# Side-chain chemistry of a nanobody against a ribonuclease P protein

A surface that mixes exposed hydrophobic groups with lysines poses a chemical problem: a binder gains by shielding the former from water, but pays for burying charges without partners. The ribonuclease P protein component of Candidatus Uhrbacteria presented such a site, spread across helices, strands and loops.

Target sequence: MLPNIYRLRQEKDIKALFARGKSVFDIVLGIKFKRNNFSHSRFAVVVGTKISKRAVIRNLIKRRLRAVLEKHLEDFRPGFDVIVLVKEGVTKCTFTDLESELLRLLERSDIKKPS

Starting nanobody (VHH): QVQLQESGGGLVQAGGSLRLSCAASGRSISDYDMGWFRKAPGKEREFVAAILAIGGFTYYADSVKGRFAFSRDNAKNTVYLQMNSLKPEDTAVYYCVAADWFPANIPGAEGYDYWGQGTQVTVSS

Predicted starting complex, target first:
Amino acid sequence: MLPNIYRLRQEKDIKALFARGKSVFDIVLGIKFKRNNFSHSRFAVVVGTKISKRAVIRNLIKRRLRAVLEKHLEDFRPGFDVIVLVKEGVTKCTFTDLESELLRLLERSDIKKPS
Amino acid sequence: QVQLQESGGGLVQAGGSLRLSCAASGRSISDYDMGWFRKAPGKEREFVAAILAIGGFTYYADSVKGRFAFSRDNAKNTVYLQMNSLKPEDTAVYYCVAADWFPANIPGAEGYDYWGQGTQVTVSS
């Protein structure tokens, strides 16, 4: 599980990120992000009901994306607040597909150092 | 595809109120970030308000803050714009808009994929 210090939780911070965050998109994933003033980056994963009305399915997708973030934490630059977004088609992706796409988004956003 | 149909426009005296409705069909509005834009003669389209699919967060243009309230009724598949303390400068065609929340540029018109036909609001002095 992604440790608590890396979790973006406060409603005001999430609202601000939706309004004013930069956006980068790929096939089934996207991110919104902005600078923060902390010594670490913080992440939220958002899965809407249009992906699935079943909470079990939405929670599975969230867990898989958080697992990718946790696996690669040491590769991320500090100082970013990030929301990970999904769209239709994400349920057809393997873990490796999601991992590749999420890392590509974070590299394009200068949040992840190049491999 | 979502289809949007506005209603509730009309003529009102300055200081009055109107409630715009936007009924959606084809898809549930719970899947979309929703918004209102307006176009006055000789002006470019102007962002008025937005309500996000996730969290229900609302955003307003500075010109309407405190006067307009945006709400969503998922059961009726409809959004509403309550417009109070109307001024002549609020006169415009009001458009209901929707975007996949992946993601709208909230004040930017290019961030919204679906547009209604518009409803005229005229505020007399």

All structures and outcomes below were computed, and none was confirmed by experiment. Residues are numbered sequentially along each chain, without an antibody scheme. Substitutions were always in the binder, and each trial was compared with the working design, the best so far. The starting nanobody could not be placed reliably on the target, so its contacts were unknown.

## Trial 1

Phe57 to Ile in the CDR2 loop accompanied Phe102 to Tyr and Ile106 to Val in CDR3. Against the starting design, the set likely lost on predicted binding. No dependable pose emerged to explain why.

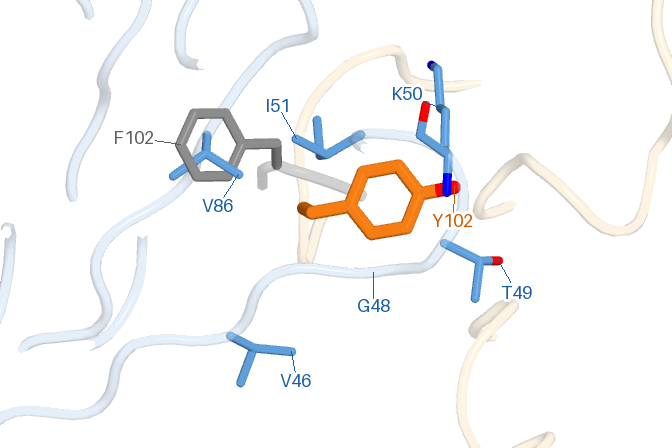
Phe102 to Tyr near target Val46 and Val86, with the old binder laid onto the new pose (old side chain gray, new orange, target blue). Only one of the repeated predictions is pictured each time, with dashes for its possible hydrogen bonds; the text counts only contacts that most of the models share.

## Trial 2

Trp101 to Tyr, Phe102 to Met and Ile106 to Leu altered CDR3 alone. The binder bearing them was predicted to engage the target less tightly, and its placement remained uncertain.

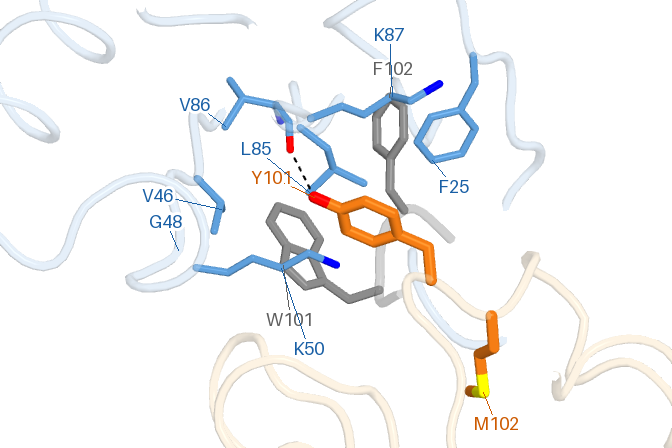
Trp101 to Tyr and Phe102 to Met, with target Phe25, Lys50 and Leu85.

## Trial 3

Trp101 to Tyr returned with Phe102 to Val and Ala104 to Arg. This variant was modelled as binding less tightly, again without interpretable contacts.

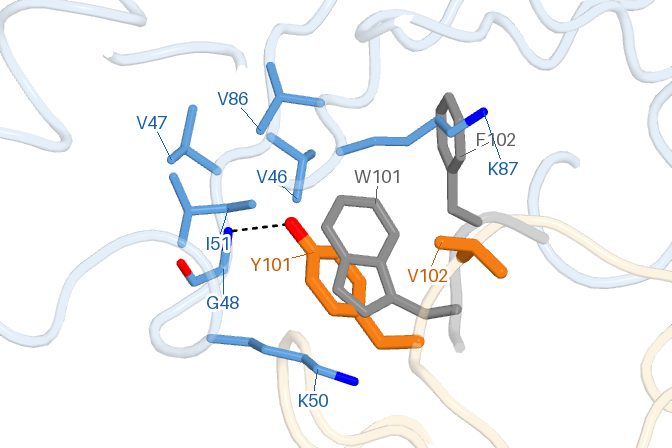
Trp101 to Tyr and Phe102 to Val, with target Val46, Lys50 and Ile51.

## Trial 4

Phe57 to Leu and Pro103 to Ile replaced two rings with branched chains. The pair appeared to disfavor computed binding, and the geometry was too uncertain to suggest a cause.

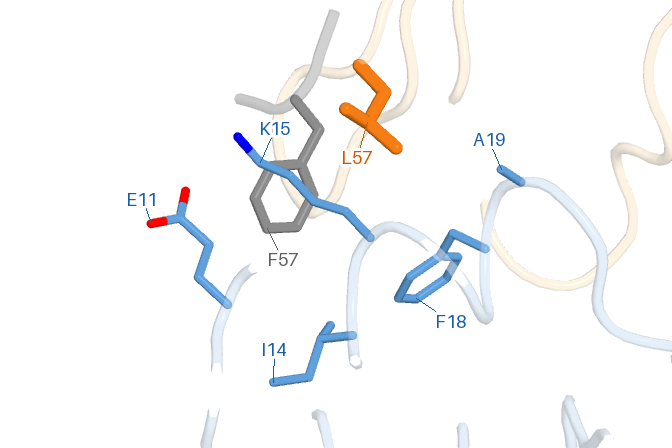
Phe57 to Leu, with target Ile14, Lys15 and Phe18.

## Trial 5

Trp101 to Leu came with Phe102 to Tyr and Asn105 to Arg. With these, affinity was expected to fall. The binder's orientation stayed unresolved.

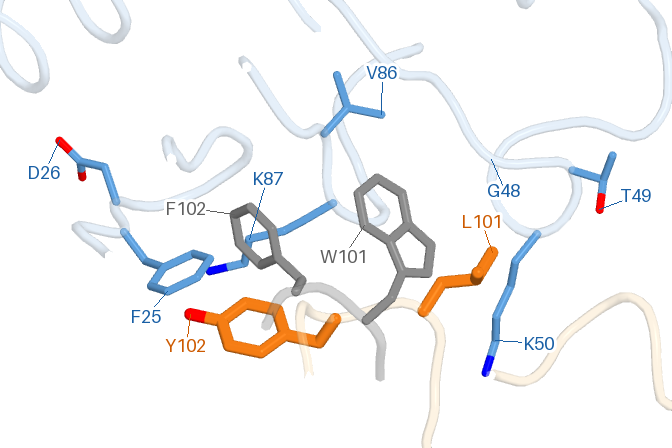
Phe102 to Tyr and Trp101 to Leu, with target Phe25, Lys50 and Lys87.

## Trial 6

Pro103 to Met was paired with Ile106 to Asp. Against the starting design, still the working one, the pair likely lost on modelled binding, with no trustworthy structure to show why.

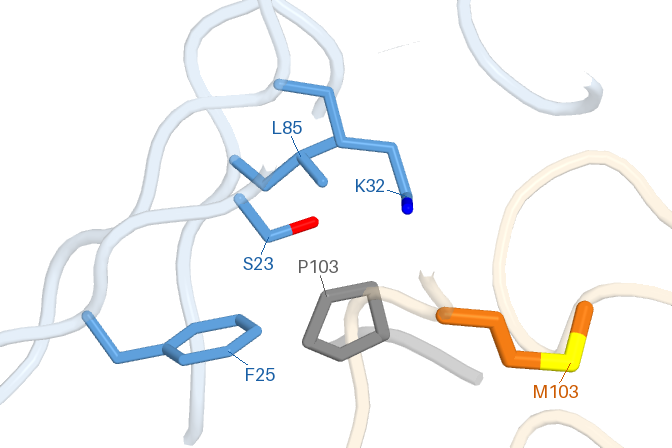
Pro103 to Met, with target Phe25, Lys32 and Leu85.

## Trial 7

Phe102 to Tyr was combined with Pro103 to Val and Pro107 to Tyr. The binder bearing them was predicted to engage the target far more tightly and became the working design.

A defined pose now appeared. Tyr102 lay against target Phe25 and Leu85 and hydrogen-bonded to the backbone of target Val86. The Val103 backbone hydrogen-bonded to target Lys32, and Tyr107 rested on target Ala19. Removing two prolines may have let CDR3 fit the target's strands. No substitution was isolated, although Tyr102 had not sufficed in trials 1 and 5.

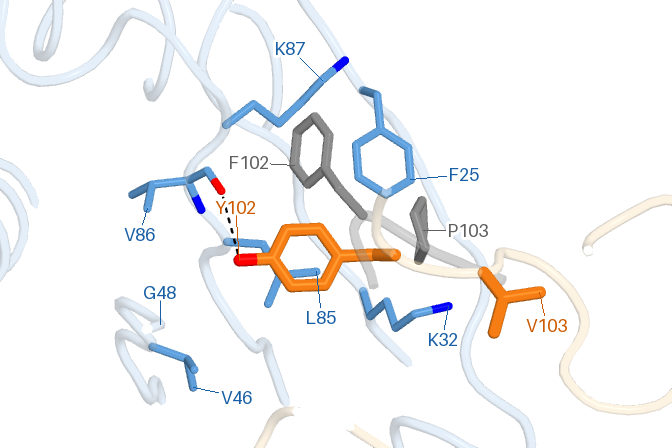
Phe102 to Tyr and Pro103 to Val, with target Phe25, Lys32, Leu85 and Val86.

## Trial 8

Ile54 to Val shortened a residue touching target Phe18 and Val46, while Gly55 to Met added a side chain where there had been no stable contact. This variant was modelled as binding more tightly, and both substitutions were kept.

Val54 retained only target Val46, and Met55 grazed target Ile14. Nonpolar coverage of the helix may have helped, but such slight contacts hardly explained the gain.

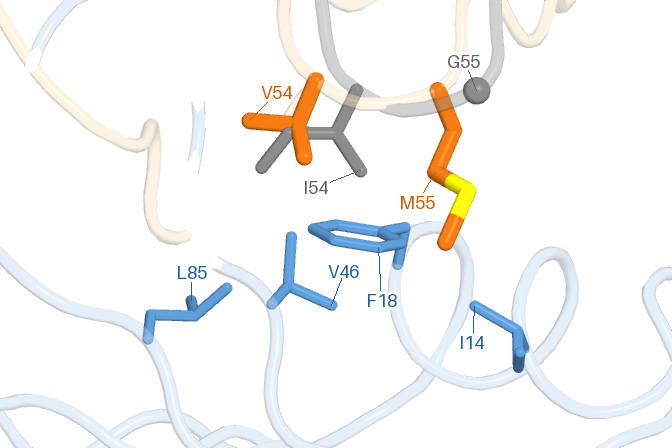
Ile54 to Val and Gly55 to Met, with target Ile14, Phe18 and Val46.

## Trial 9

Tyr59 to Met and Tyr107 to Glu replaced two residues touching target Ala19. Tyr59 had also lain against target Lys15 and hydrogen-bonded to its backbone. Together they appeared to disfavor predicted binding and were dropped.

Met59 lost the hydrogen bond but added target Phe18, whereas Glu107 made no lasting contact. A carboxylate was plausibly a poor partner for alanine's methyl group.

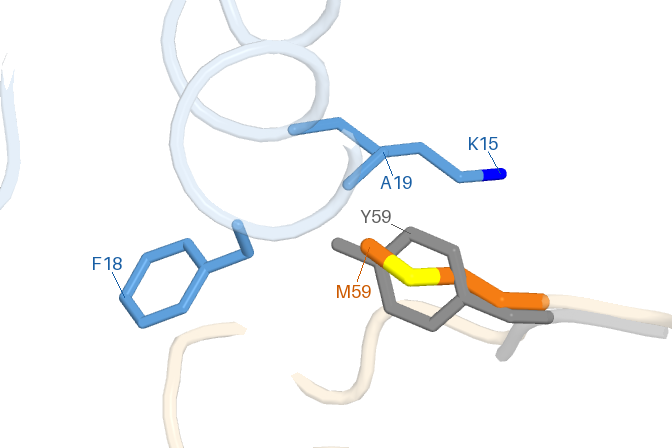
Tyr59 to Met, with target Lys15, Phe18 and Ala19.

## Trial 10

Asp31 to His changed a CDR1 residue lying against target Lys50, and Ile106 to Leu changed one brushing target Phe18 and Ala19. Affinity was expected to hold about steady, and the working design stood. Both replacements reproduced the earlier contacts, suggesting some tolerance at these positions.

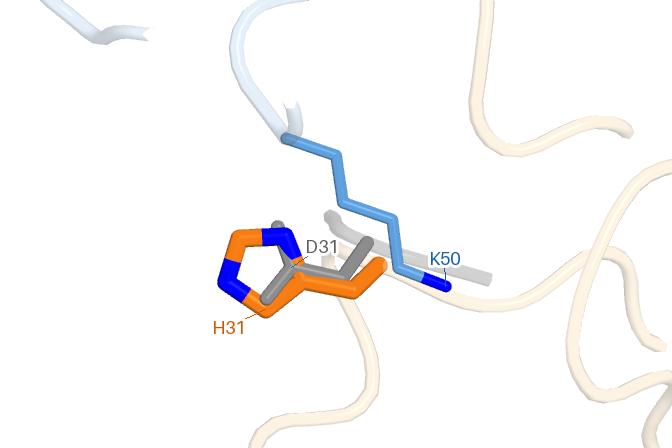
Asp31 to His, with target Lys50.

## Trial 11

Asp31 to Asn and Tyr107 to Arg changed the neighbors of target Lys50 and Ala19. Tyr102 to Ile removed the ring that touched target Phe25, Leu85 and Lys87 and hydrogen-bonded to Val86. Against the working design, the set likely lost heavily on predicted binding and was discarded.

Asn31 kept its contact, but Ile102 reached only target Leu85 and Arg107 disengaged. Binder Trp101 shifted from target Lys50, Ile51 and Glu88 toward Phe25 and Val86, suggesting a wider disturbance of CDR3.

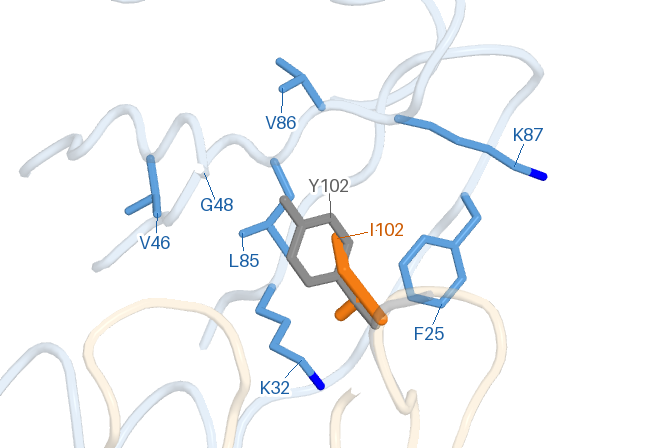
Tyr102 to Ile, with target Phe25, Leu85, Val86 and Lys87.

## Trial 12

Tyr102 to Arg replaced the same ring, alongside Ile106 to Arg and Ala104 to Leu. The Ala104 backbone had hydrogen-bonded to target Lys32. The resulting binder was predicted to engage far less tightly and was not retained.

It could no longer be placed reliably. Two added positive charges may have suited this lysine-rich, partly hydrophobic surface poorly.

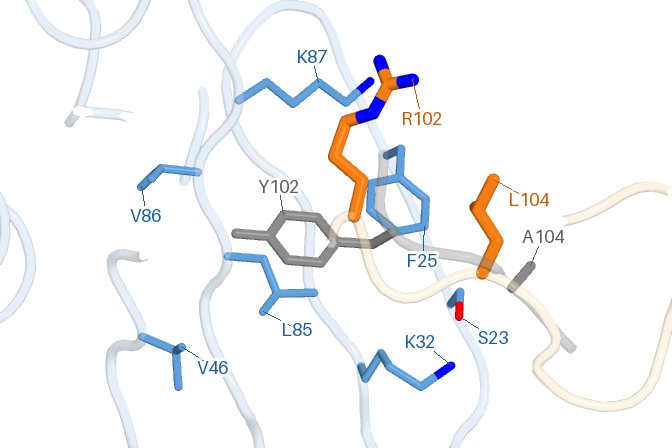
Tyr102 to Arg and Ala104 to Leu, with target Phe25, Lys32 and Leu85.

## Trial 13

Met55 to Gly, beside target Ile14, accompanied Tyr102 to Phe and Trp101 to Leu. Trp101 had touched target Lys50, Ile51, Lys87 and Glu88. This variant was modelled as binding far less tightly and was set aside.

Neither Gly55 nor Leu101 held a contact. Phe102 kept target Phe25 and Leu85 but lost Lys87 and the Val86 hydrogen bond, and binder Asp100 lost its backbone hydrogen bond to target Lys50. New contacts from binder Ile106 and Tyr107 to target Ala19 and Arg20, respectively, did not compensate. Losing the broad indole, which can cover the hydrocarbon stems of lysines, probably contributed.

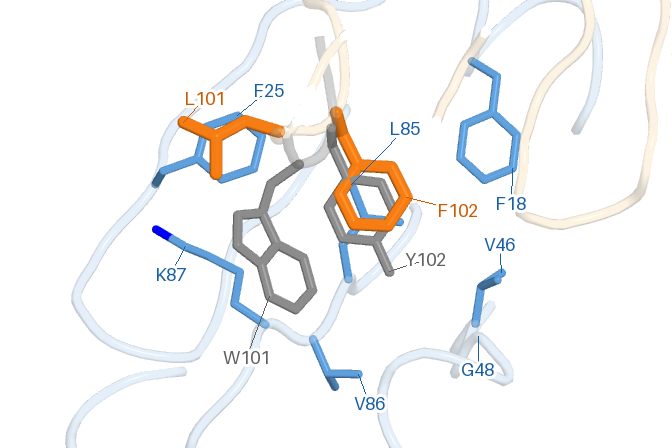
Tyr102 to Phe and Trp101 to Leu, with target Phe25, Leu85 and Lys87.

## Trial 14

Leu52 to Asp changed a residue resting on target Phe18. Asp100 to Gln and Ala104 to Trp changed residues whose backbones hydrogen-bonded to target Lys50 and Lys32, respectively. The combination appeared to disfavor computed binding strongly and was rejected.

The pose became indeterminate. Charge beside a phenyl ring, a lost acid near lysine and crowding at position 104 were all possible causes.

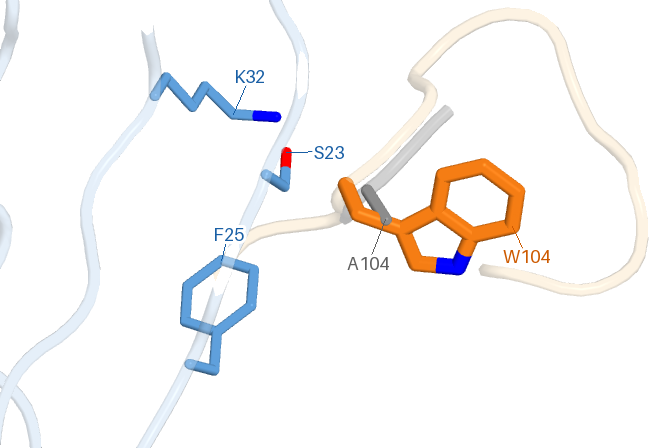
Ala104 to Trp near target Ser23, Phe25 and Lys32, with the variant laid onto the earlier design's pose.

## Trial 15

Asp31 to Glu and Asp100 to Glu lengthened two acids contacting target Lys50, while Tyr102 to Thr removed the ring facing the target's strands. Affinity was expected to fall, so the working design stood.

Glu100 added a salt bridge to target Lys50, which Glu31 only skimmed. Thr102 touched target Phe18 and Leu85 but gave up Phe25, Val86 and Lys87. These losses may have outweighed the new ion pair.

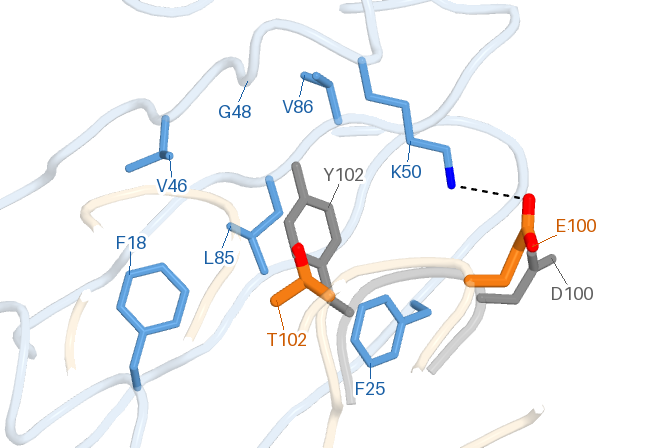
Tyr102 to Thr and Asp100 to Glu, with target Phe18, Phe25, Lys50 and Leu85.

## Trial 16

Asp31 to Tyr and Tyr107 to Leu changed residues touching target Lys50 and Ala19, respectively. Against the working design, the pair likely lost on predicted binding and was not kept.

Tyr31 preserved its contact, but Leu107 merely brushed target Ala19 and Arg20. Binder Ile106 settled onto target Ala19, while binder Trp101 lost target Ile51. As in trials 9 and 11, a flat ring seemed the better fit at position 107, though it was never tested alone.

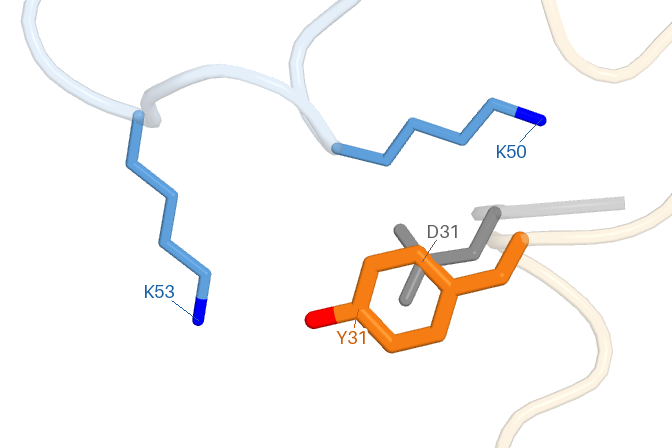
Asp31 to Tyr, with target Lys50 and Lys53.

## Trial 17

Ala53 to Gln changed a residue without regular contacts, and Ile106 to Val one grazing target Phe18 and Ala19. Tyr59 to Leu replaced the residue lying on target Lys15 and Ala19 and hydrogen-bonded to the Lys15 backbone. The binder bearing all three was predicted to engage more tightly and became the working design.

Leu59 gave up the hydrogen bond but added target Phe18. Gln53 remained unengaged, Val106 lightly touched target Phe18, and binder Tyr107 gained a hydrogen bond to the backbone of target Ala19. A closer fit along the helix may have been responsible. Met59 had made the same contacts in trial 9, which hinted that Glu107 caused that loss.

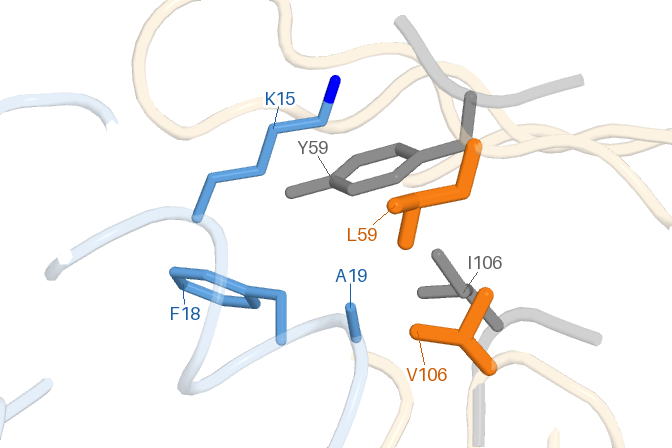
Tyr59 to Leu and Ile106 to Val, with target Lys15, Phe18 and Ala19.

## Trial 18

Phe57 to Gly removed a ring spanning target Glu11, Ile14, Lys15 and Phe18. Leu59 to Met changed its neighbor against that helix, and Tyr102 to His replaced a ring now touching only target Phe25 and Leu85. This variant was modelled as binding far less tightly and was discarded.

No reliable pose remained. Reduced hydrophobic cover on both helix and strands was a plausible cause.

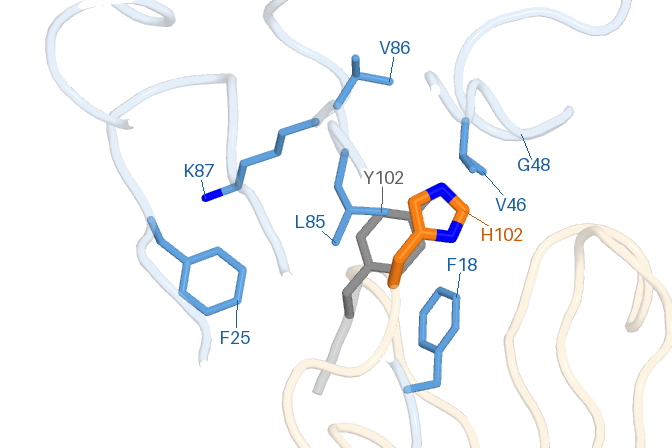
Tyr102 to His, with target Phe25, Leu85 and Val86.

## What the predictions favor

The best design came from trial 17 and carried the substitutions of trials 7, 8 and 17. Its interface was confidently modelled, and its predicted binding far exceeded that of the start.

Final sequence: QVQLQESGGGLVQAGGSLRLSCAASGRSISDYDMGWFRKAPGKEREFVAAILQVMGFTLYADSVKGRFAFSRDNAKNTVYLQMNSLKPEDTAVYYCVAADWYVANVYGAEGYDYWGQGTQVTVSS

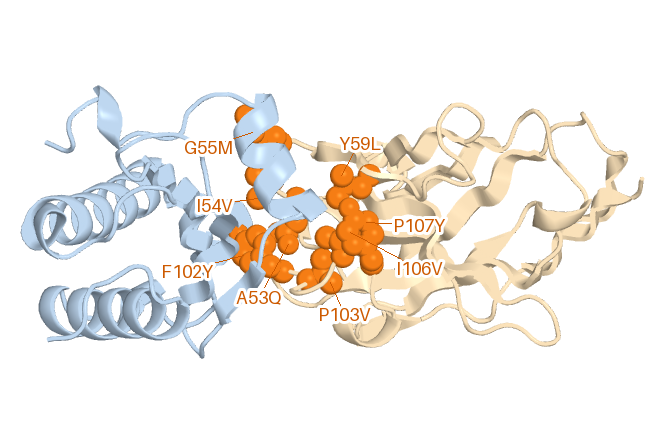
The final complex, with the target pale blue, the binder pale orange and side chains differing from the start as orange spheres.

Against the target helix from Glu11 to Ala19, the predictions favored a hydrophobic CDR2. Binder Leu52, Val54, Phe57 and Leu59 gathered around target Phe18, while Met55 covered target Glu11 and Ile14.

In CDR3 they favored aromatic side chains: Trp101 against target Lys50, Ile51, Lys87 and Glu88, Tyr102 against target Phe25 and Leu85, and Tyr107 against target Ala19. Compact, non-proline residues suited binder positions 103 and 104, whose backbones hydrogen-bonded to target Lys32 and, from Ala104, to Ser23. Binder Asp100 formed a salt bridge with target Lys50, which Asp31 also contacted. Binder Arg27 remained an untested like charge near that lysine.

Because substitutions came in groups, these preferences are inferences. The predictions disfavored combinations that replaced the rings at binder positions 57, 101, 102 or 107, added bulk at 104, or placed charge against the target's hydrophobic residues.